# Designing a nanobody against a MarR family regulator

The target is a MarR family transcriptional regulator from Methanomicrobiales.

Target sequence: MYDLVSFVGRGGVRRRVIKGLIKPNSPTDLAKQLDIERSTVSRVILELAEKGLVECLTPDSRMGRYYRTTEIGRKVIDVIEGKGE

Starting nanobody, numbered sequentially along the chain: QVQLVESGGGLVQAGGSLRLSCAASGYTDNVLVYGWFRQAPGKEREGVAAMIVENGRELYADSVKGRFTISRDKGKNTVYLQMDSLKPEDTATYYCAARVRLSTGRLEYQWGQGTQVTVSS

All structures and binding outcomes here are computed predictions, and none has been checked by experiment.

## Design 1

Q: Would the R99Y, Y109K variant be predicted to bind better or worse than the starting nanobody?

A: Worse. In the binder's CDR3, Arg99 hydrogen-bonds to the backbone of target Leu57, and both Arg99 and Tyr109 rest against target Pro59. The variant has no reliable modelled pose, so its contacts cannot tell us which swap hurts. The start remains our working design.

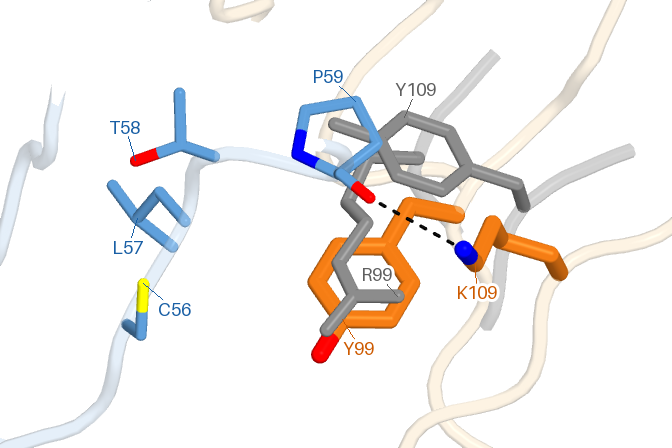
R99Y and Y109K, with old side chains in gray, new ones in orange, and target Cys56 through Pro59 in blue. Only one of the repeated predictions is pictured each time, with dashes for its possible hydrogen bonds; only those that persist from model to model count as bonds in the text.

## Design 2

Q: Is predicted binding diminished in the Y109S variant?

A: Yes, diminished. The binder's Tyr109 ring lies against target Pro59, which the small serine hardly reaches. Binder Phe37 picks up a contact with that proline, but apparently cannot make up for the ring in this setting. Tyr109 stays.

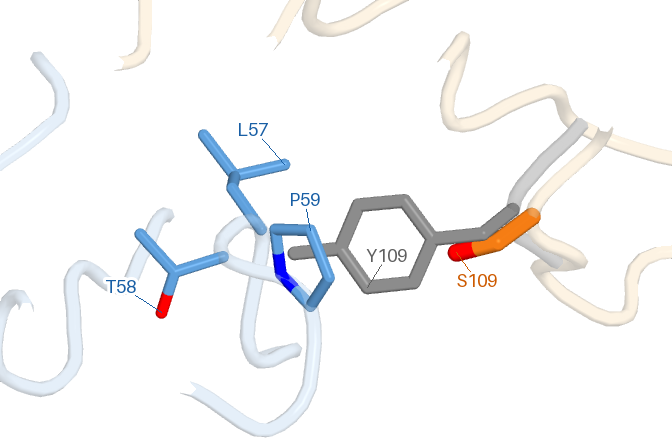
Y109S beside target Leu57, Thr58 and Pro59.

## Design 3

Q: In your opinion, does A50K push the expected affinity up or down?

A: Neither direction, it seems. Ala50 in CDR2 touches target Met63, and the longer lysine reaches target Thr58 as well. Binder Leu59 also gains Met63, but binder Glu46 and Ile52 stop packing against target Arg62 and Leu57, respectively. Gains and losses may cancel, and the working design is unchanged.

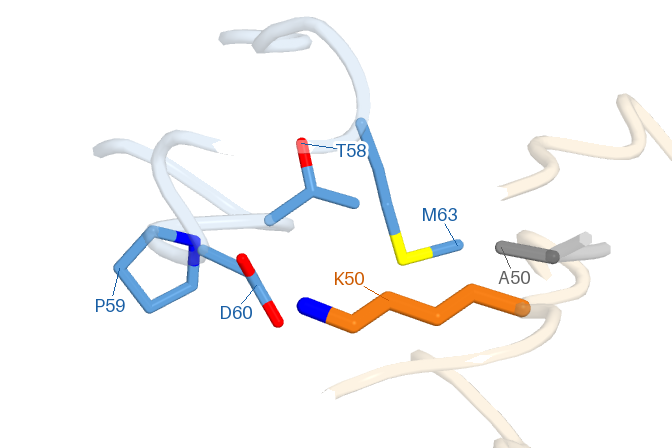
A50K with target Thr58, Pro59, Asp60 and Met63.

## Design 4

Q: Would L32Q be a step backward for this binder?

A: No, a predicted step forward. Leu32 in CDR1 makes a nonpolar contact with target Leu57, whereas glutamine hydrogen-bonds to target Arg68. An amide can accept a hydrogen bond from arginine, which probably suits this spot better than a hydrocarbon does. L32Q joins the working design.

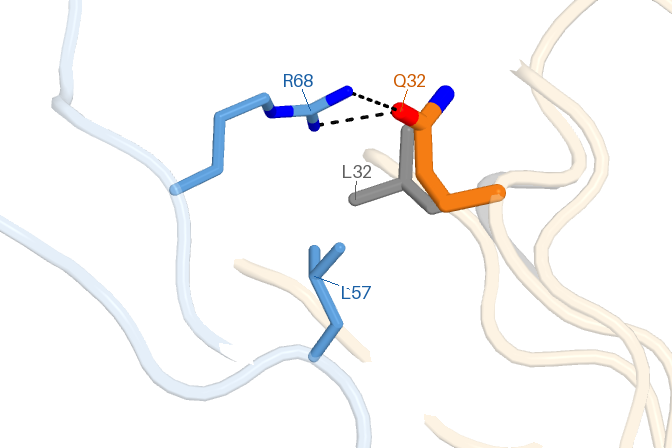
L32Q near target Leu57 and Arg68.

## Design 5

Q: Gain, loss or no change in modelled binding from R57Y with L59F?

A: A large loss. In CDR2, Arg57 forms a salt bridge with target Asp29 and a hydrogen bond with target Tyr66, and both Arg57 and Leu59 lean on that tyrosine. Two new aromatic rings may crowd this patch, but no dependable pose emerges to show it. Neither swap is kept.

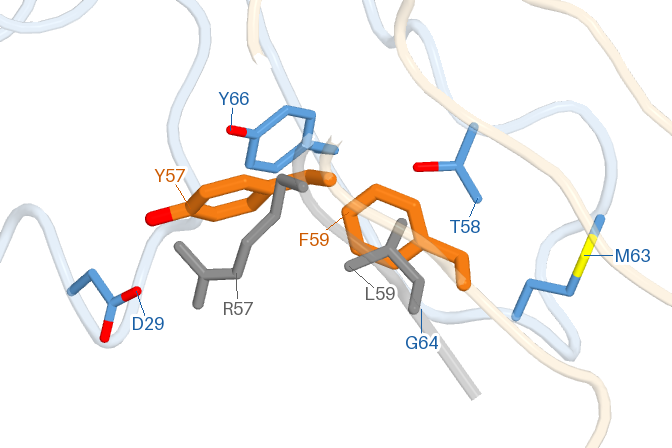
R57Y and L59F with target Asp29, Met63 and Tyr66.

## Design 6

Q: Would the A50K, R99F variant be expected to bind better or worse than the working design?

A: Better. Binder position 99 gives up its hydrogen bond to the target backbone and lays a phenyl ring against target Leu57 and Pro59, both nonpolar. Binder Lys50 keeps alanine's contact with target Met63 and adds a salt bridge to target Asp60. A50K alone makes little difference in design 3, which points toward Phe99, although the swaps may cooperate. Both are carried forward.

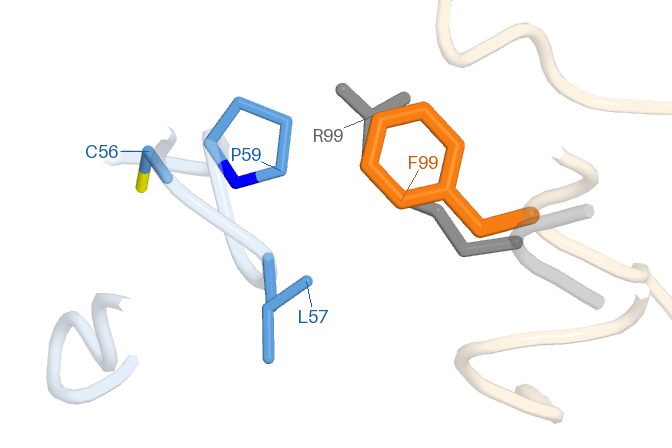
R99F beside target Cys56, Leu57 and Pro59.

## Design 7

Q: Is computed binding diminished by Q32L?

A: Yes, it is. Restoring leucine in CDR1 brings both it and binder Ile52 against target Leu57, but removes the hydrogen bond to target Arg68. As in design 4, the polar contact seems worth more than the extra packing. Gln32 stays.

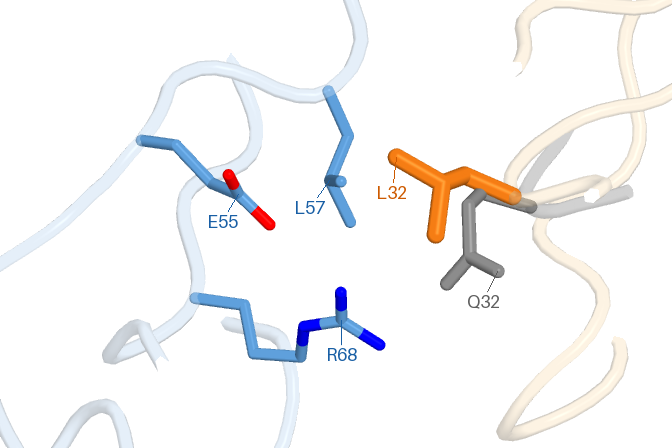
Q32L with target Glu55, Leu57 and Arg68.

## Design 8

Q: Would you say R101A with L107V moves the predicted affinity up or down?

A: Down, a long way. In CDR3, Arg101 forms a salt bridge with target Glu55, despite lying near the positive target Arg68, and Leu107 sits against the same glutamate. Shortening both side chains plausibly loosens this hold, though the variant cannot be placed with confidence. Both swaps are dropped.

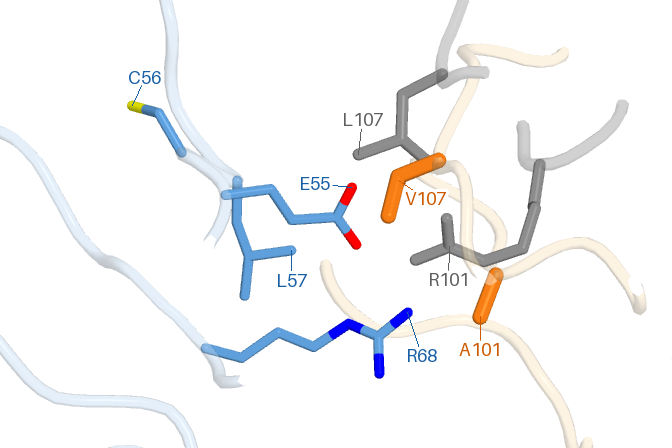
R101A and L107V near target Glu55, Cys56, Leu57 and Arg68.

## Design 9

Q: Would E54Q with R101L set this binder back?

A: Yes, predicted binding worsens sharply. In CDR2, Gln54 still touches target Pro24 but lacks glutamate's salt bridge to target Arg68. Binder Leu101 only grazes target Glu55 and Arg68, so a second salt bridge disappears. Losing the charge pairs likely outweighs any relief of repulsion between the arginines, though we cannot divide the blame. The working design stands.

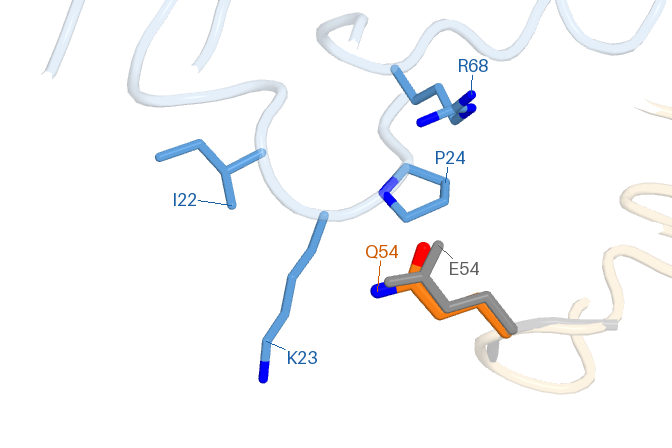
E54Q with target Ile22, Lys23, Pro24 and Arg68.

## Design 10

Q: Gain, loss or no change from D29S?

A: No real change is predicted. Binder position 29, in CDR1, makes no lasting target contact as either aspartate or serine, which probably explains the indifference. The swap is not adopted.

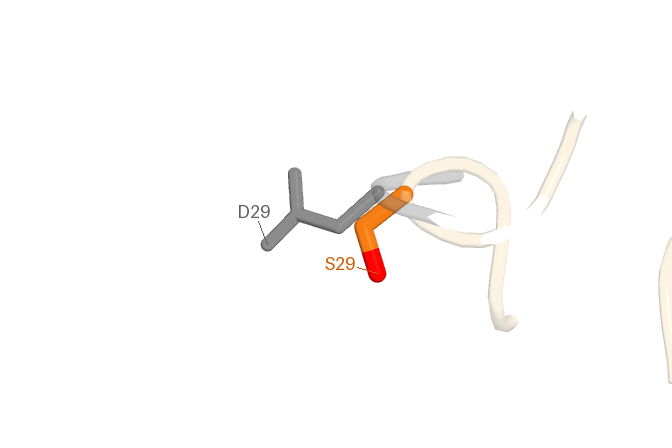
D29S on the binder, with no target residue near enough to draw.

## Design 11

Q: Would the K50Q, L59A variant be modelled as binding better or worse than the working design?

A: Far worse. Binder Gln50 touches target Thr58 and Met63 but loses lysine's salt bridge to Asp60. Binder Leu59 spans target Thr58, Met63, Gly64 and Tyr66, whereas alanine reaches only Met63. An underfilled patch is a plausible cause, but either swap could contribute, and neither is kept.

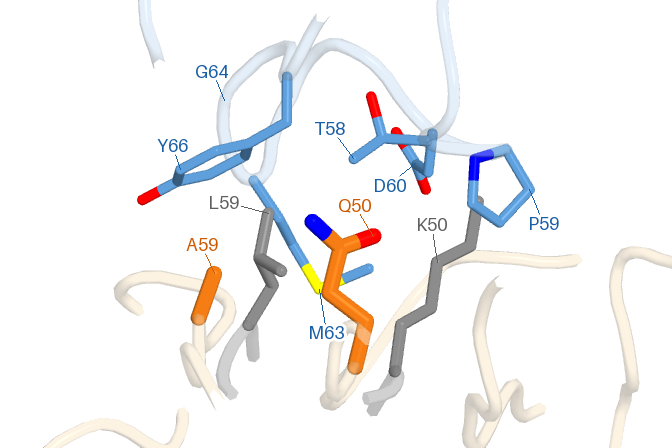
K50Q and L59A with target Thr58, Asp60, Met63, Gly64 and Tyr66.

## Design 12

Q: Does K50Y diminish the expected binding?

A: Yes, greatly. Binder Tyr50 meets target Thr58 and Ser61, giving up lysine's salt bridge to Asp60 and its contact with Met63. Since uncharged alanine does about as well as lysine in design 3, the ring's bulk or the loss of Met63 may matter more than charge. Lys50 stays.

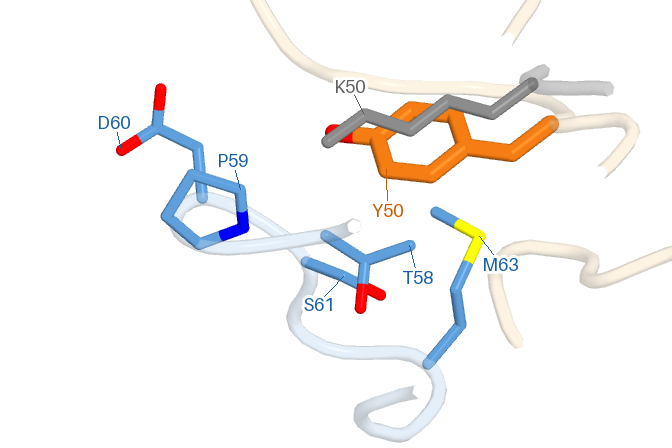
K50Y beside target Thr58, Asp60, Ser61 and Met63.

## Design 13

Q: What is your view: do N30S, R57I and Y109N together push the computed affinity up or down?

A: Up. In CDR2, Ile57 loses arginine's hydrogen bond to target Tyr66 but nestles against both that ring and target Pro24. Binder Asn55 now also touches Pro24 and hydrogen-bonds to its backbone. Position 30 in CDR1 has no steady contact before or after. Binder Tyr109 by now only brushes target Pro59 and Asp60, so an asparagine with no stable contact may cost little. The closer fit around Pro24 is the likeliest explanation, though no swap is tested alone. All three enter the working design.

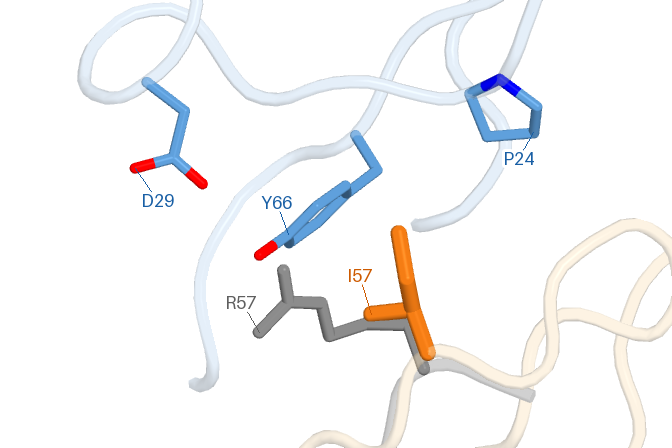
R57I with target Pro24, Asp29 and Tyr66.

## Design 14

Q: Would V33P with L59M be a step backward?

A: Yes, a large one in predicted binding. Val33 in CDR1 rests on target Leu57, and Leu59 in CDR2 on target Met63 and Tyr66. Proline may distort the backbone, and flexible methionine may fit less snugly, but without a trustworthy pose these are guesses. Both swaps are discarded.

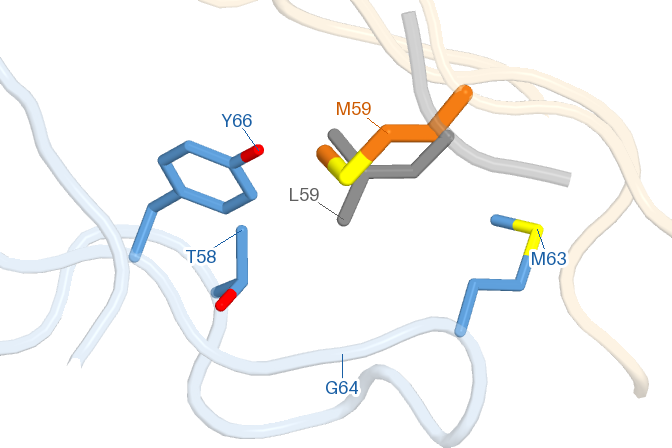
L59M near target Thr58, Met63, Gly64 and Tyr66.

## Design 15

Q: Gain, loss or no change in expected binding from K50A, I57T and F99R?

A: A heavy loss. Binder Thr57 keeps target Tyr66 but loses Pro24, as does binder Asn55, and binder Leu59 parts from target Met63. Binder Arg99 still touches target Pro59 but trades packing on Leu57 for hydrogen bonds to the backbone of Cys56 and Leu57.

Binder Ala50 touches target Pro59 as well as Met63, and framework residues Phe37 and Gly47 gain contacts around target Asp60. These additions apparently cannot replace the lost nonpolar fit. None of the swaps is kept.

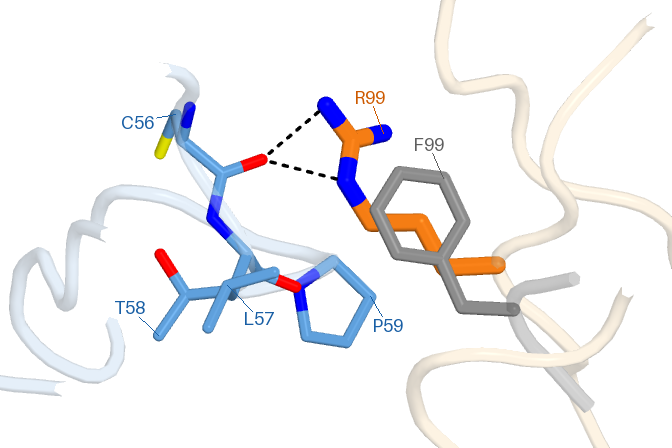
F99R beside target Cys56 through Pro59.

## Design 16

Q: Would L59F alone be predicted to bind better or worse than the working design?

A: Much worse. Binder Leu59 fits against target Met63 and Tyr66, and with phenylalanine no convincing pose is found. Both side chains are hydrophobic, so size or shape is the likely problem. This swap could also account for the loss in design 5. Leu59 stays.

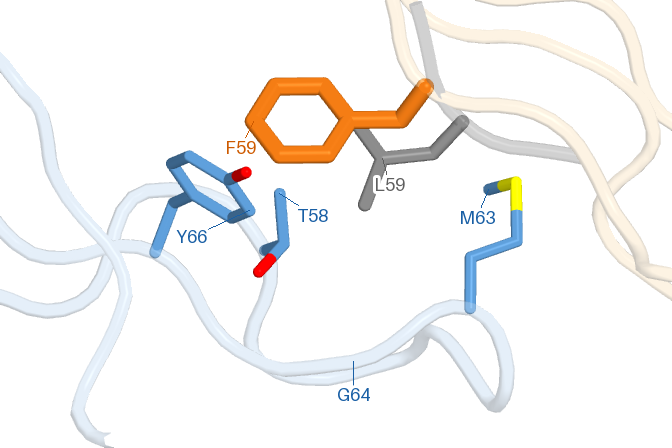
L59F with target Thr58, Met63, Gly64 and Tyr66.

## Design 17

Q: Is modelled binding diminished in the N55S, L107I variant?

A: Yes, severely. Asn55 in CDR2 holds target Pro24 through packing and a backbone hydrogen bond, while the shorter serine scarcely reaches it. In CDR3, Leu107 lies against target Glu55, but isoleucine only skims Glu55 and Cys56. Binder Phe99 also loses target Leu57. Even conservative swaps seem able to spoil a fit, and these are left behind.

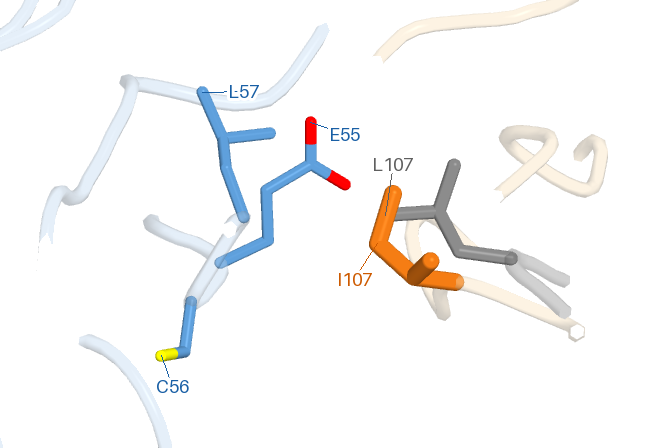
L107I near target Glu55, Cys56 and Leu57.

## Design 18

Q: Do you think K50N with F99Y sends the predicted affinity up or down?

A: Down. Binder Tyr99 keeps phenylalanine's contacts with target Leu57 and Pro59. Binder Asn50, however, makes only glancing contact with target Thr58 and Met63, where lysine packs against Met63, and binder Leu59 loses that methionine too. Poorer cover of Met63 may outweigh a new salt bridge from binder Glu46 to target Arg62, though the added hydroxyl could also matter. Neither swap is adopted.

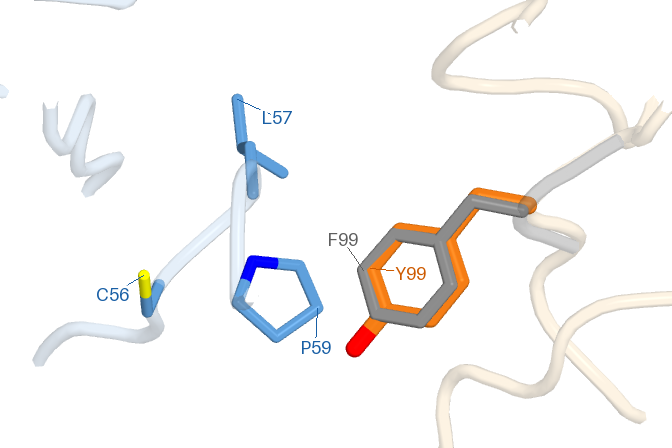
F99Y beside target Cys56, Leu57 and Pro59.

## What this target wants from a binder

The best overall is design 13, which carries N30S, L32Q, A50K, R57I, R99F and Y109N. It has a confidently modelled interface and is predicted to bind far better than the start.

Final sequence: QVQLVESGGGLVQAGGSLRLSCAASGYTDSVQVYGWFRQAPGKEREGVAKMIVENGIELYADSVKGRFTISRDKGKNTVYLQMDSLKPEDTATYYCAAFVRLSTGRLENQWGQGTQVTVSS

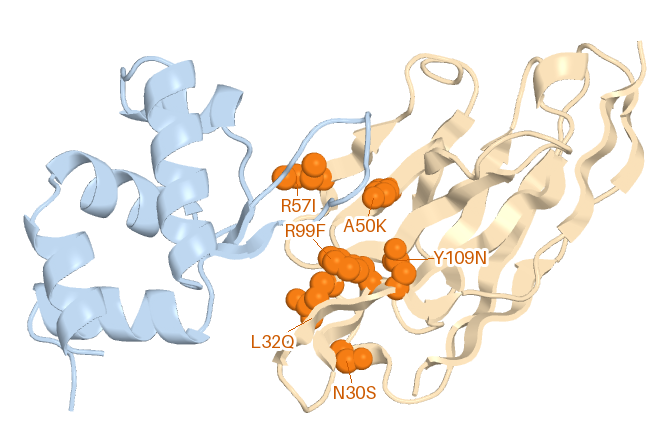
The final complex, with the target in pale blue, the binder in pale orange and side chains that differ from the start as orange spheres.

The predictions favor well-fitted nonpolar side chains against the target's loops. Binder Ile52 and Ile57 cover target Pro24 and Tyr66, while binder Leu59 spans Tyr66 and Met63. The binder's Lys50 and framework Ala61 also meet Met63, and the lysine does so without its earlier salt bridge. Binder Phe99 covers target Leu57 and Pro59, with Val33 helping on Leu57.

Around this packing, they favor matched polar partners. Amides at binder positions 32 and 55 hydrogen-bond to target Arg68 and the Pro24 backbone, respectively. Binder Glu54 pairs with target Lys23 and Arg68, and binder Arg101 pairs with target Glu55, which binder Leu107 also touches.

On the binder, the predictions disfavor tyrosine at 50, phenylalanine at 59 and leucine at 32. Combined swaps also warn, less specifically, against proline at 33, removing the charges at 54 and 101, shortening 55 or 59, and reshaping 107. Positions 29 and 30 appear tolerant, while 109 seems dispensable only once its ring has little contact left to lose.